# Designing an antibody against prefoldin subunit 1

Target, prefoldin subunit 1 from Hanseniaspora: MAVTEQDQRELSISQQQLVQLNQQKQLLKLTETELIEKNNKDYIYTGIGKAFFKQNKQDFQKQIKDNTDMIDEHLNAIHKKIDIISKK

Starting antibody Fv: VH: EVQLVESGGGLIQPGGSLRLSCAASGFDLKLFFMSWVRQAPGKGLEWVSVIYRKDLTQYADSVKGRFTISRDNSKNTLYLQMSSLRAEDTAVYYCARGELNTFEYWGQGTMVTVSS VL: DIQMTQSPFTLSASVGDRVTITCRASQSIFNTVNWYQQKPGKAPKLLIYATNNLQSGVPSRFSGSESGTDFTLTISSLQPEDFATYYCQQQWFTPITFGQGTKVEIK

The two are predicted to dock like this:
């Protein structure tokens, strides 16, 4: 396998991105468990700056799903990139 | 070389519909994430929509239910079907190729004006 | 939604100056900010991806860094061709969001 210095840099970036994305995905799952699944109200409060905002629970669940879907697509693309570099 | 060419912009009345096209060359469009990003006159950039490799789509809340992103792989062309247009949709619309939502390639844009 | 708050909105500087543009994310985004340059009448151009990685063909006078939720684009020695508007962008959380832009004007 012939890996250039540019390939090594791209591999390192990709591996760091995998770690960051998996940490983000885990945070989304914990948020879903603690604020959505264990909460029996139709709303939640989220913090933005110095204020807490009442947010519709279904809307927040959709935000979590949309971001999880985006993360999963990014993870797939990064794994494909790593596979391509590794097969050189 | 990678090229993206948008077309289909124009003047339309509120409530109207319009379909934008983005012809891609130099790469196989189906293998990449593709996005629409818009810019109102004198304003900043606003992400509109993305289509992923497996036809999963996502939309900004401001356009959800009114806009549909799609592609025709046989024509290597990305589309944005816009309906129920409003004055605030007035913008230059760019198509962009962006793995990981990093928009490395942009078209030159097509102008959509929504006015009475 | 993650807001990207850019400052300053307008910056005047002389050729040769060190220019710093700051972008603050409303919450943690894991070192995932892209920077774009846009000249009047043109599409944006990617300068920096993943916070501090220089895109191919971009001059080395451009650099990026971060501290917590603050992200910085630096131009070490401003050149006449650097007159443009600059945007930061977070790339991981839908909706994908950009900063409001910083217009760099050359005195």
């Amino acid at each position: 396998m012939a890996v250039t210095e540019q390939d090594q840099r791209e591999l390192s970036i990709s591996q760091q991105q995998l770690v960051q994305l998996n940490q983000q995905k885990q945070l989304l799952k914990l948020t879903e468990t603690e604020l959505i699944e264990k909460n029996n109200k139709d709303y939640i409060y989220t913090g933005i700056g110095k204020a807490f905002f009442k947010q519709n629970k279904q809307d927040f669940q959709k935000q979590i799903k949309d971001n999880t879907d985006m993360i999963d697509e990014h993870l797939n693309a990064i794994h494909k990139k790593i596979d391509i570099i590794s097969k050189k | 070389e990678v090229q993206l060419v948008e077309s289909g912009g124009g003047l339309i009345q509120p409530g109207g519909s319009l379909r934008l096209s983005c012809a891609a060359s130099g790469f196989d469009l189906k293998l990449f994430f593709m996005s629409w990003v818009r810019q109102a006159p004198g304003k900043g950039l606003e992400w509109v929509s993305v289509i992923y490799r497996k036809d999963l789509t996502q939309y900004a809340d401001s356009v959800k239910g009114r806009f549909t992103i799609s592609r025709d792989n046989s024509k290597n062309t990305l589309y944005l079907q816009m309906s129920s247009l409003r004055a605030e949709d007035t913008a230059v619309y760019y198509c962009a190729r962006g793995e990981l939502n990093t928009f490395e390639y942009w078209g030159q844009g097509t102008m959509v004006t929504v006015s009475s | 939604d993650i807001q990207m708050t850019q400052s300053p909105f307008t910056l005047s500087a002389s050729v040769g100056d060190r220019v710093t543009i700051t972008c603050r994310a409303s919450q943690s985004i894991f070192n995932t900010v892209n920077w774009y340059q846009q000249k009047p009448g043109k599409a944006p151009k990617l300068l920096i991806y993943a916070t501090n990685n220089l895109q191919s063909g971009v001059p080395s006078r451009f650099s990026g860094s971060e501290s917590g939720t603050d992200f910085t684009l630096t131009i070490s020695s401003l050149q006449p061709e650097d007159f443009a508007t600059y945007y930061c962008q977070q790339q991981w959380f839908t909706p994908i969001t950009f900063g409001q832009g910083t217009k760099v004007e050359i005195k």

The site is helical. One stretch of the target offers Ile13, Gln17, Leu21 and Gln24, mostly to the light chain. Another runs from Asp66 to Lys80 and mixes acidic residues with Met70, His74, Ala77 and Ile78.

All structures, and all judgements of whether binding rises, falls or holds, are computed rather than measured. Numbering is sequential along each chain, and antibody residues are marked heavy or light. Each step tests one mutation against the current lead, initially the starting design.

## The heavy loops and light framework

Step 1. Does heavy Y52H leave binding intact?

Result: No, predicted affinity drops. Heavy Tyr52, in CDR-H2, lies against target Met70 and Glu73. The smaller, more polar histidine may cover the methionine less well, though the variant has no reliable pose to confirm this.

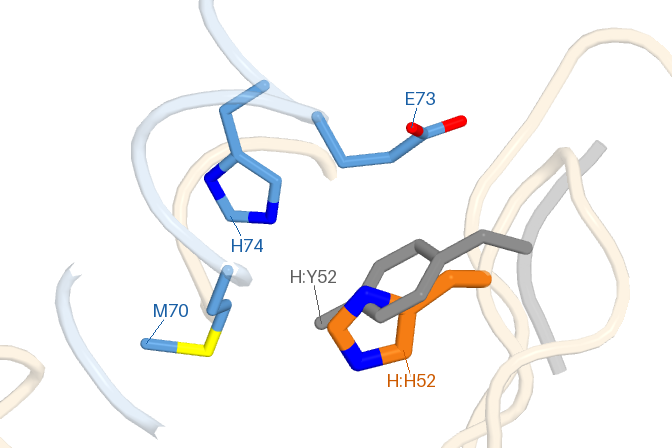
Heavy Y52H beside target Met70, Glu73 and His74, with the old side chain gray, the new one orange and target residues blue. The close-ups each come from a single predicted structure, whose polar contacts are dashed; a bond that most other predictions lack is treated as absent in the text.

Step 2. Is binding lost with heavy L100V?

Result: Yes, modelled binding declines. Heavy Leu100 reaches from CDR-H3 to target Gln17, His74 and Ile78. The variant cannot be placed with confidence, but valine, shorter and branched next to the backbone, plausibly fits this patch less well.

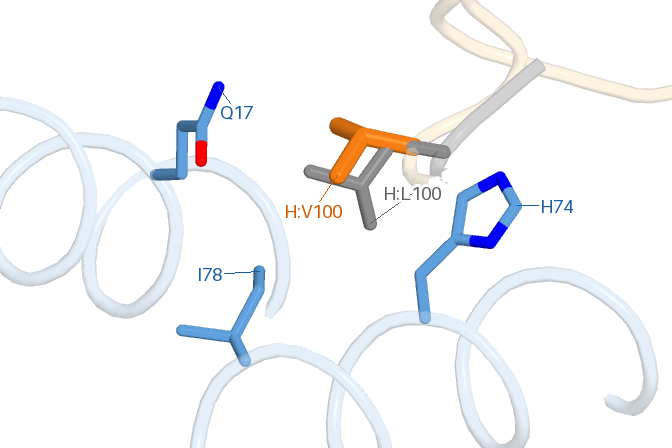
Heavy L100V, overlaid on the earlier pose, with target Gln17, His74 and Ile78.

Step 3. How does light Y49V compare with the current lead?

Result: It is predicted to underperform. Light Tyr49 is a framework residue, yet it rests on target Ile13. Valine may be too short to reach that far, although the new pose is uncertain.

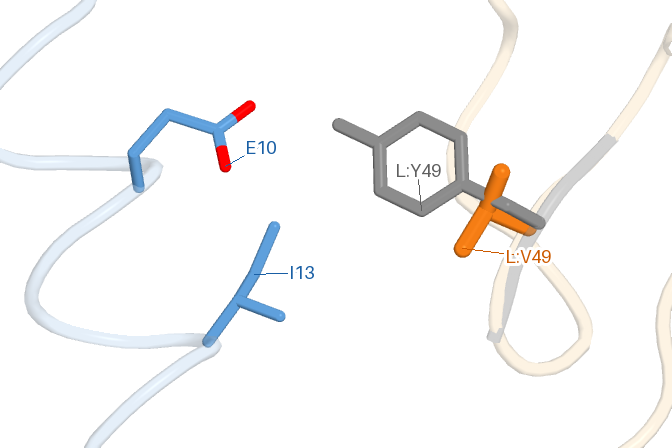
Light Y49V, overlaid on the earlier pose, with target Glu10 and Ile13.

Step 4. How does binding shift, if at all, with heavy R53T?

Result: It shifts downward in the prediction. Heavy Arg53, in CDR-H2, sits near the like charge of target Lys80, so removing its charge might seem helpful. No dependable pose emerges, and the contacts do not explain the decline.

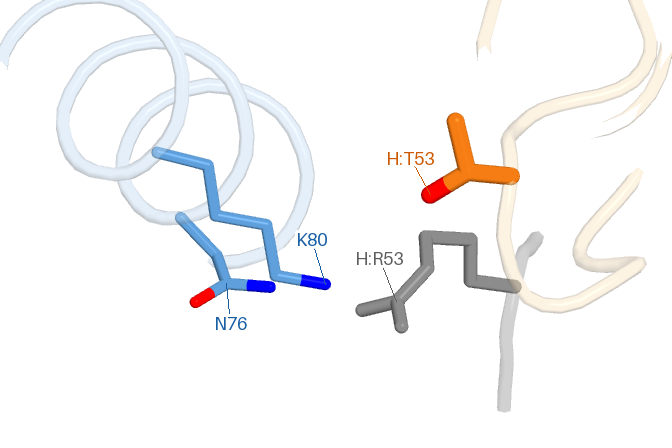
Heavy R53T with target Asn76 and Lys80.

Step 5. Is heavy F33L affinity-enhancing, affinity-reducing or neutral?

Result: Affinity-reducing, as computed. Heavy Phe33, in CDR-H1, covers target Glu73, His74 and Ala77. Leucine keeps the hydrophobic character but yields no trustworthy pose, so hydrophobicity alone seems insufficient here. The starting design remains the lead.

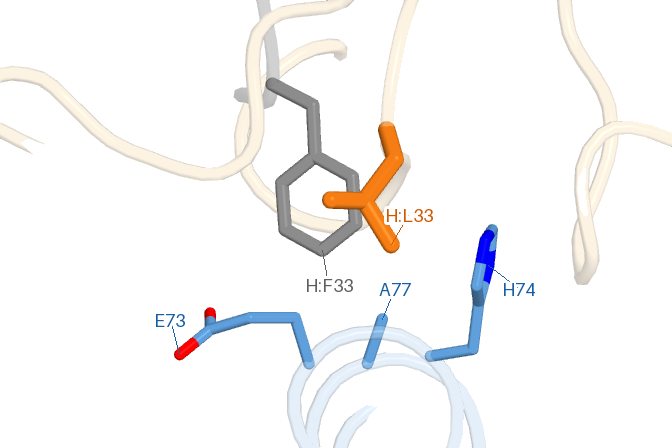
Heavy F33L with target Glu73, His74 and Ala77.

## The heavy-chain rim

Step 6. Does heavy K54R leave affinity intact?

Result: Predicted affinity actually increases. Heavy Lys54, in CDR-H2, has no lasting contact with the target. Arginine lies against target Glu73 and Asn76 and forms a salt bridge with Glu73. The charge is unchanged, so the gain probably comes from arginine's reach and its flat guanidinium group, which pairs well with a carboxylate. This variant becomes the current lead.

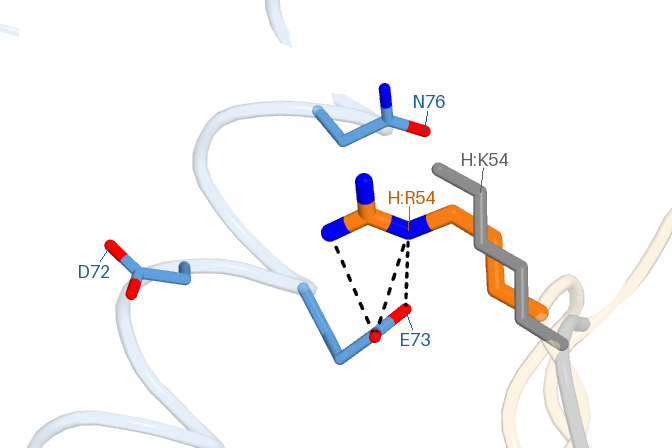
Heavy K54R with target Asp72, Glu73 and Asn76.

Step 7. Is binding lost with heavy K30S?

Result: Yes, predicted binding falls sharply, and the pose becomes uncertain. Heavy Lys30, in CDR-H1, makes no persistent target contact, so contacts offer no explanation. It might support the loop's shape or add favorable charge at a distance. Lysine stays.

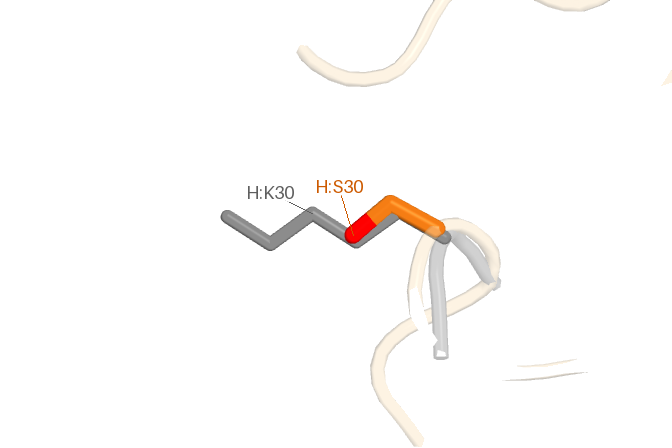
Heavy K30S, overlaid on the earlier pose, with no target residue near enough to draw.

## Around target His74 and Glu73

Step 8. How does heavy L100I measure up to the current lead?

Result: It probably underperforms. Isoleucine touches target His74 and Ile78, just as leucine does in this lead, and heavy Asn101 even gains a hydrogen bond to His74. The contacts therefore do not account for the loss. Isoleucine and valine both branch next to the backbone, which suggests that leucine's shape matters.

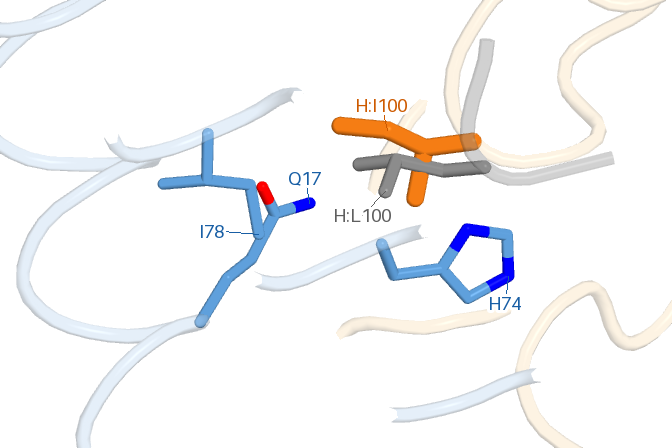
Heavy L100I with target Gln17, His74 and Ile78.

Step 9. Which way, if either, does light W92A move binding?

Result: Modelled binding hardly moves. Light Trp92, in CDR-L3, spreads over target Gln17, Gln20, Leu21 and His74. Alanine gives up that packing, but its backbone hydrogen-bonds to target Gln24, and heavy Asn101 gains a hydrogen bond to His74. These may compensate, so a broad contact need not be indispensable. The lead keeps tryptophan.

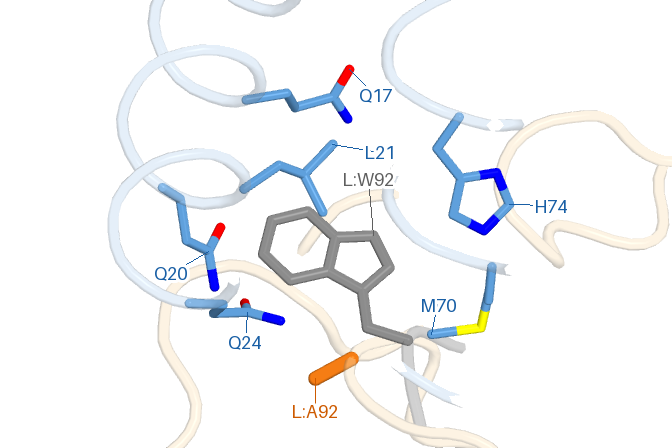
Light W92A with target Gln17, Gln20, Leu21, Gln24, Met70 and His74.

Step 10. Would you class heavy F33Q as enhancing, reducing or neutral?

Result: Strongly affinity-reducing, by prediction. Glutamine replaces the ring over target Glu73, His74 and Ala77 with a flexible polar chain, and no convincing pose remains. Like leucine, it may fill this space awkwardly.

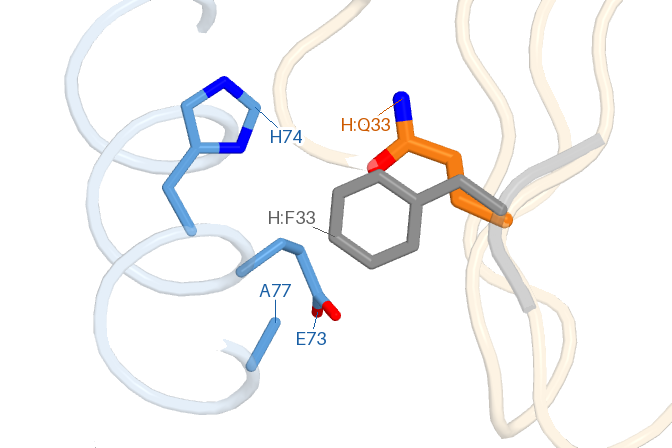
Heavy F33Q, overlaid on the earlier pose, with target Glu73, His74 and Ala77.

Step 11. Does affinity survive heavy R54E?

Result: No, computed affinity drops steeply. Glutamate removes the arginine that pairs with target Glu73 and would bring negative charge toward both Glu73 and Asp72. The pose is unresolved, but repulsion is a likely cause. Arginine stays.

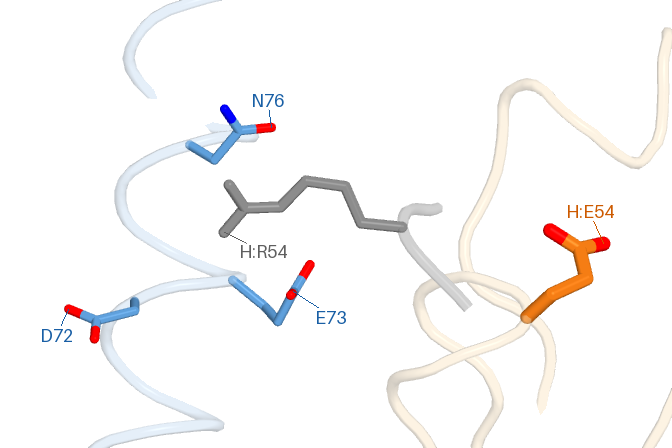
Heavy R54E, overlaid on the earlier pose, with target Asp72, Glu73 and Asn76.

## Beside target Ala77 and Ile13

Step 12. Is binding lost with heavy E99D?

Result: No, the prediction shows a gain. At this CDR-H3 position, glutamate and aspartate both only graze target Ala77, while light Thr94 loses its contact with target Met70. Neither observation explains the improvement, though a shorter acid may sit more comfortably in the loop. The current lead now carries heavy K54R + E99D.

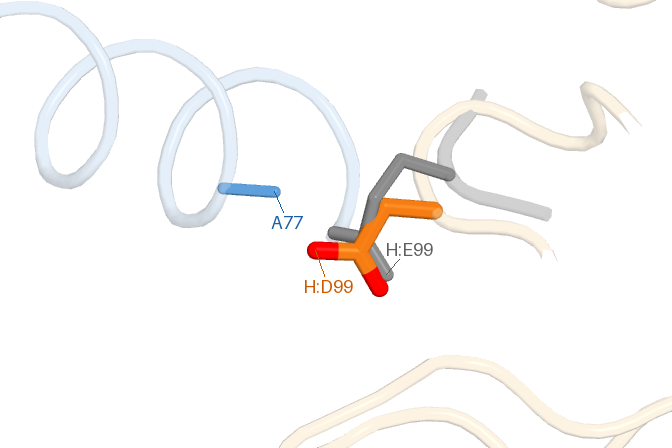
Heavy E99D with target Ala77.

Step 13. How does light N53Y fare against the current lead?

Result: It probably matches it. Light Asn53, in CDR-L2, touches target Ile13, and the larger tyrosine also reaches Arg9. Light Phe30 gains contact with target Gln24, but light Tyr49 leaves target Glu10 and the backbone of light Gln91 loses its hydrogen bond to target His74. Gains and losses appear to cancel, and the mutation is not kept.

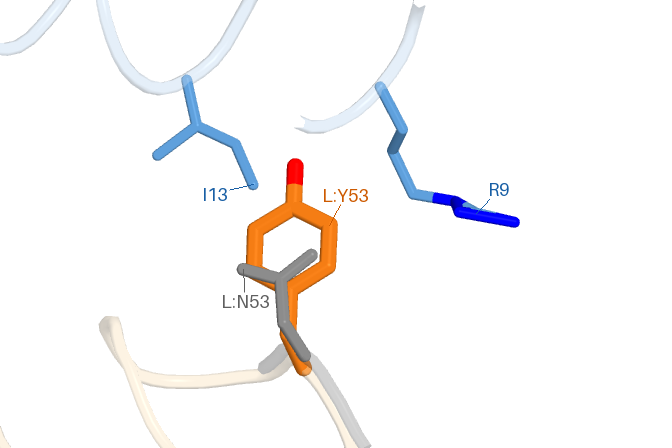
Light N53Y with target Arg9 and Ile13.

Step 14. Does binding shift with heavy F33T?

Result: It shifts upward in the model. Threonine gives up the ring's contacts with target Glu73, His74 and Ala77 and makes no stable ones itself. Heavy Asp99 now settles against Ala77, while heavy Arg53 loses contact with it. A compact side chain may leave CDR-H3 room that leucine and glutamine would not, although those were tested before Asp99 was present. Threonine joins the current lead.

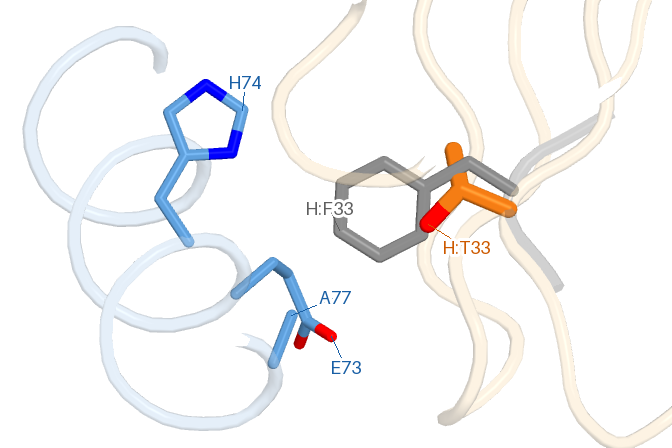
Heavy F33T with target Glu73, His74 and Ala77.

## Facing target Lys80 and His74

Step 15. Does heavy R53A enhance affinity, reduce it or leave it alone?

Result: It is predicted to be neutral. Heavy Arg53 now leans on target Lys80, which alanine only brushes. That contact seems to contribute little overall, and the lead keeps arginine.

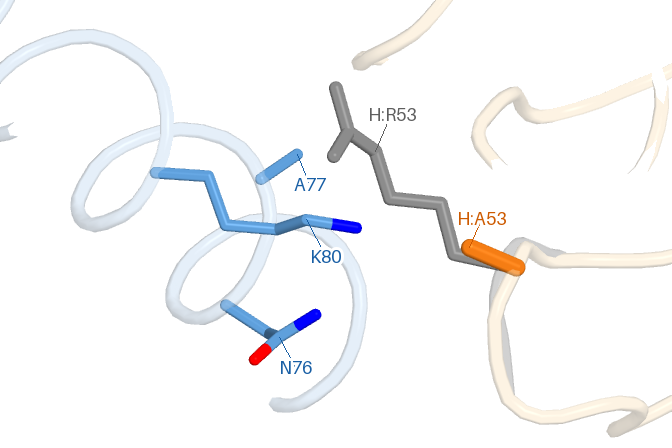
Heavy R53A with target Asn76, Ala77 and Lys80.

Step 16. Does heavy N101Y leave affinity intact?

Result: No, expected affinity falls a long way. Heavy Asn101, in CDR-H3, sits against target His74 and hydrogen-bonds to it in some designs. Tyrosine may be too bulky here, though there is no reliable pose to show a clash. Asparagine stays.

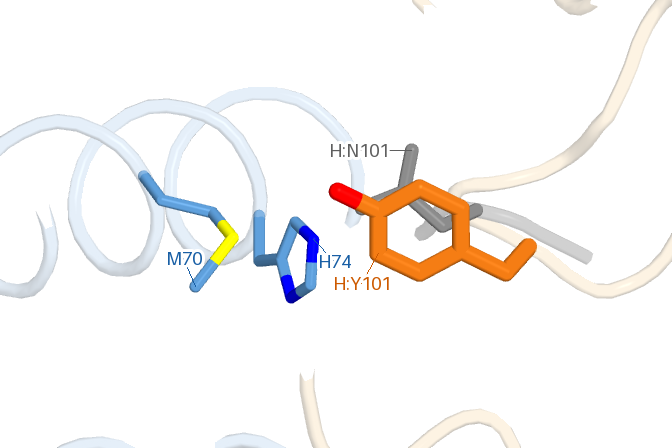
Heavy N101Y with target Met70 and His74.

Step 17. Is binding lost with heavy R53E?

Result: No, predicted binding is preserved. Glutamate keeps the contact with target Lys80, adds a salt bridge to it and hydrogen-bonds to target Asn76. These attractive pairings bring no clear gain, perhaps because charged groups must shed water to form them. The lead is unchanged.

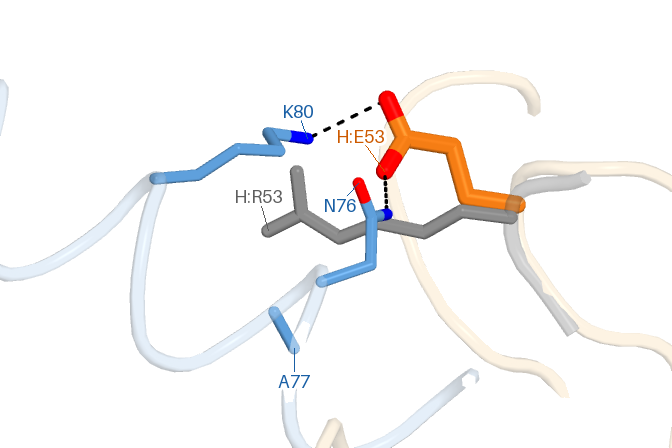
Heavy R53E with target Asn76, Ala77 and Lys80.

Step 18. How does heavy R53K compare with the current lead?

Result: It is predicted to underperform badly, and its pose is doubtful. Lysine's more concentrated charge might suit target Lys80 less than arginine's does. Yet charge cannot explain the whole position, since alanine and glutamate match arginine while threonine falls short in the starting design. Arginine stays.

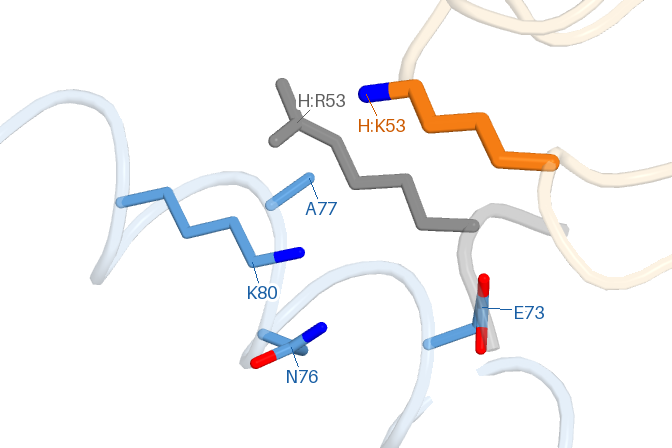
Heavy R53K with target Glu73, Asn76, Ala77 and Lys80.

## The whole interface

The best design carries heavy F33T + K54R + E99D. It is predicted to bind far better than the starting antibody, with moderate confidence in the modelled interface.

Final design: VH: EVQLVESGGGLIQPGGSLRLSCAASGFDLKLFTMSWVRQAPGKGLEWVSVIYRRDLTQYADSVKGRFTISRDNSKNTLYLQMSSLRAEDTAVYYCARGDLNTFEYWGQGTMVTVSS VL: DIQMTQSPFTLSASVGDRVTITCRASQSIFNTVNWYQQKPGKAPKLLIYATNNLQSGVPSRFSGSESGTDFTLTISSLQPEDFATYYCQQQWFTPITFGQGTKVEIK

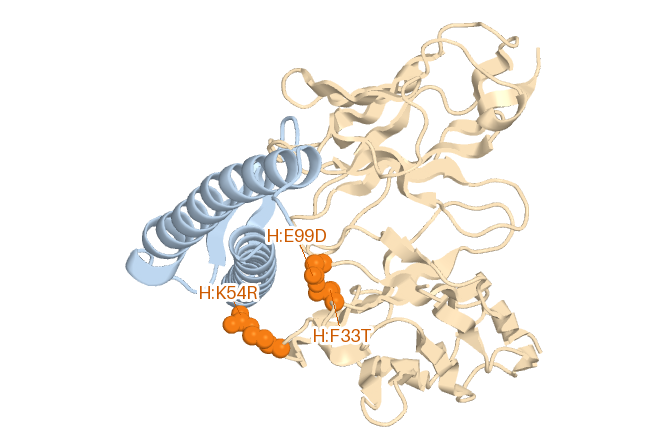
The final complex, with the target pale blue, the antibody pale orange and side chains that differ from the start as orange spheres.

Along the target's acidic stretch, the predictions favor arginine at heavy 54, which bridges to Glu73, touches Asn76 and hydrogen-bonds to the backbone of Asp72. Beside it, they favor tyrosine at heavy 52, over Met70 and Glu73. Around target His74, Ala77 and Ile78, they prefer a short acid at heavy 99, leucine at heavy 100 and the small amide of heavy Asn101, with a compact threonine at heavy 33.

On the light chain, tyrosine is favored over valine at position 49, near target Glu10, while positions 53 and 92 each tolerate a large change in size. Heavy Leu56 and Gln58 and light Phe30, Gln91, Phe93 and Thr94 also contact the target, but remain untested.

The predictions argue against an acid at heavy 54, histidine at heavy 52, valine or isoleucine at heavy 100, tyrosine at heavy 101, leucine or glutamine at heavy 33, and lysine or threonine at heavy 53. They also favor keeping heavy Lys30, even though it makes no lasting contact with the target.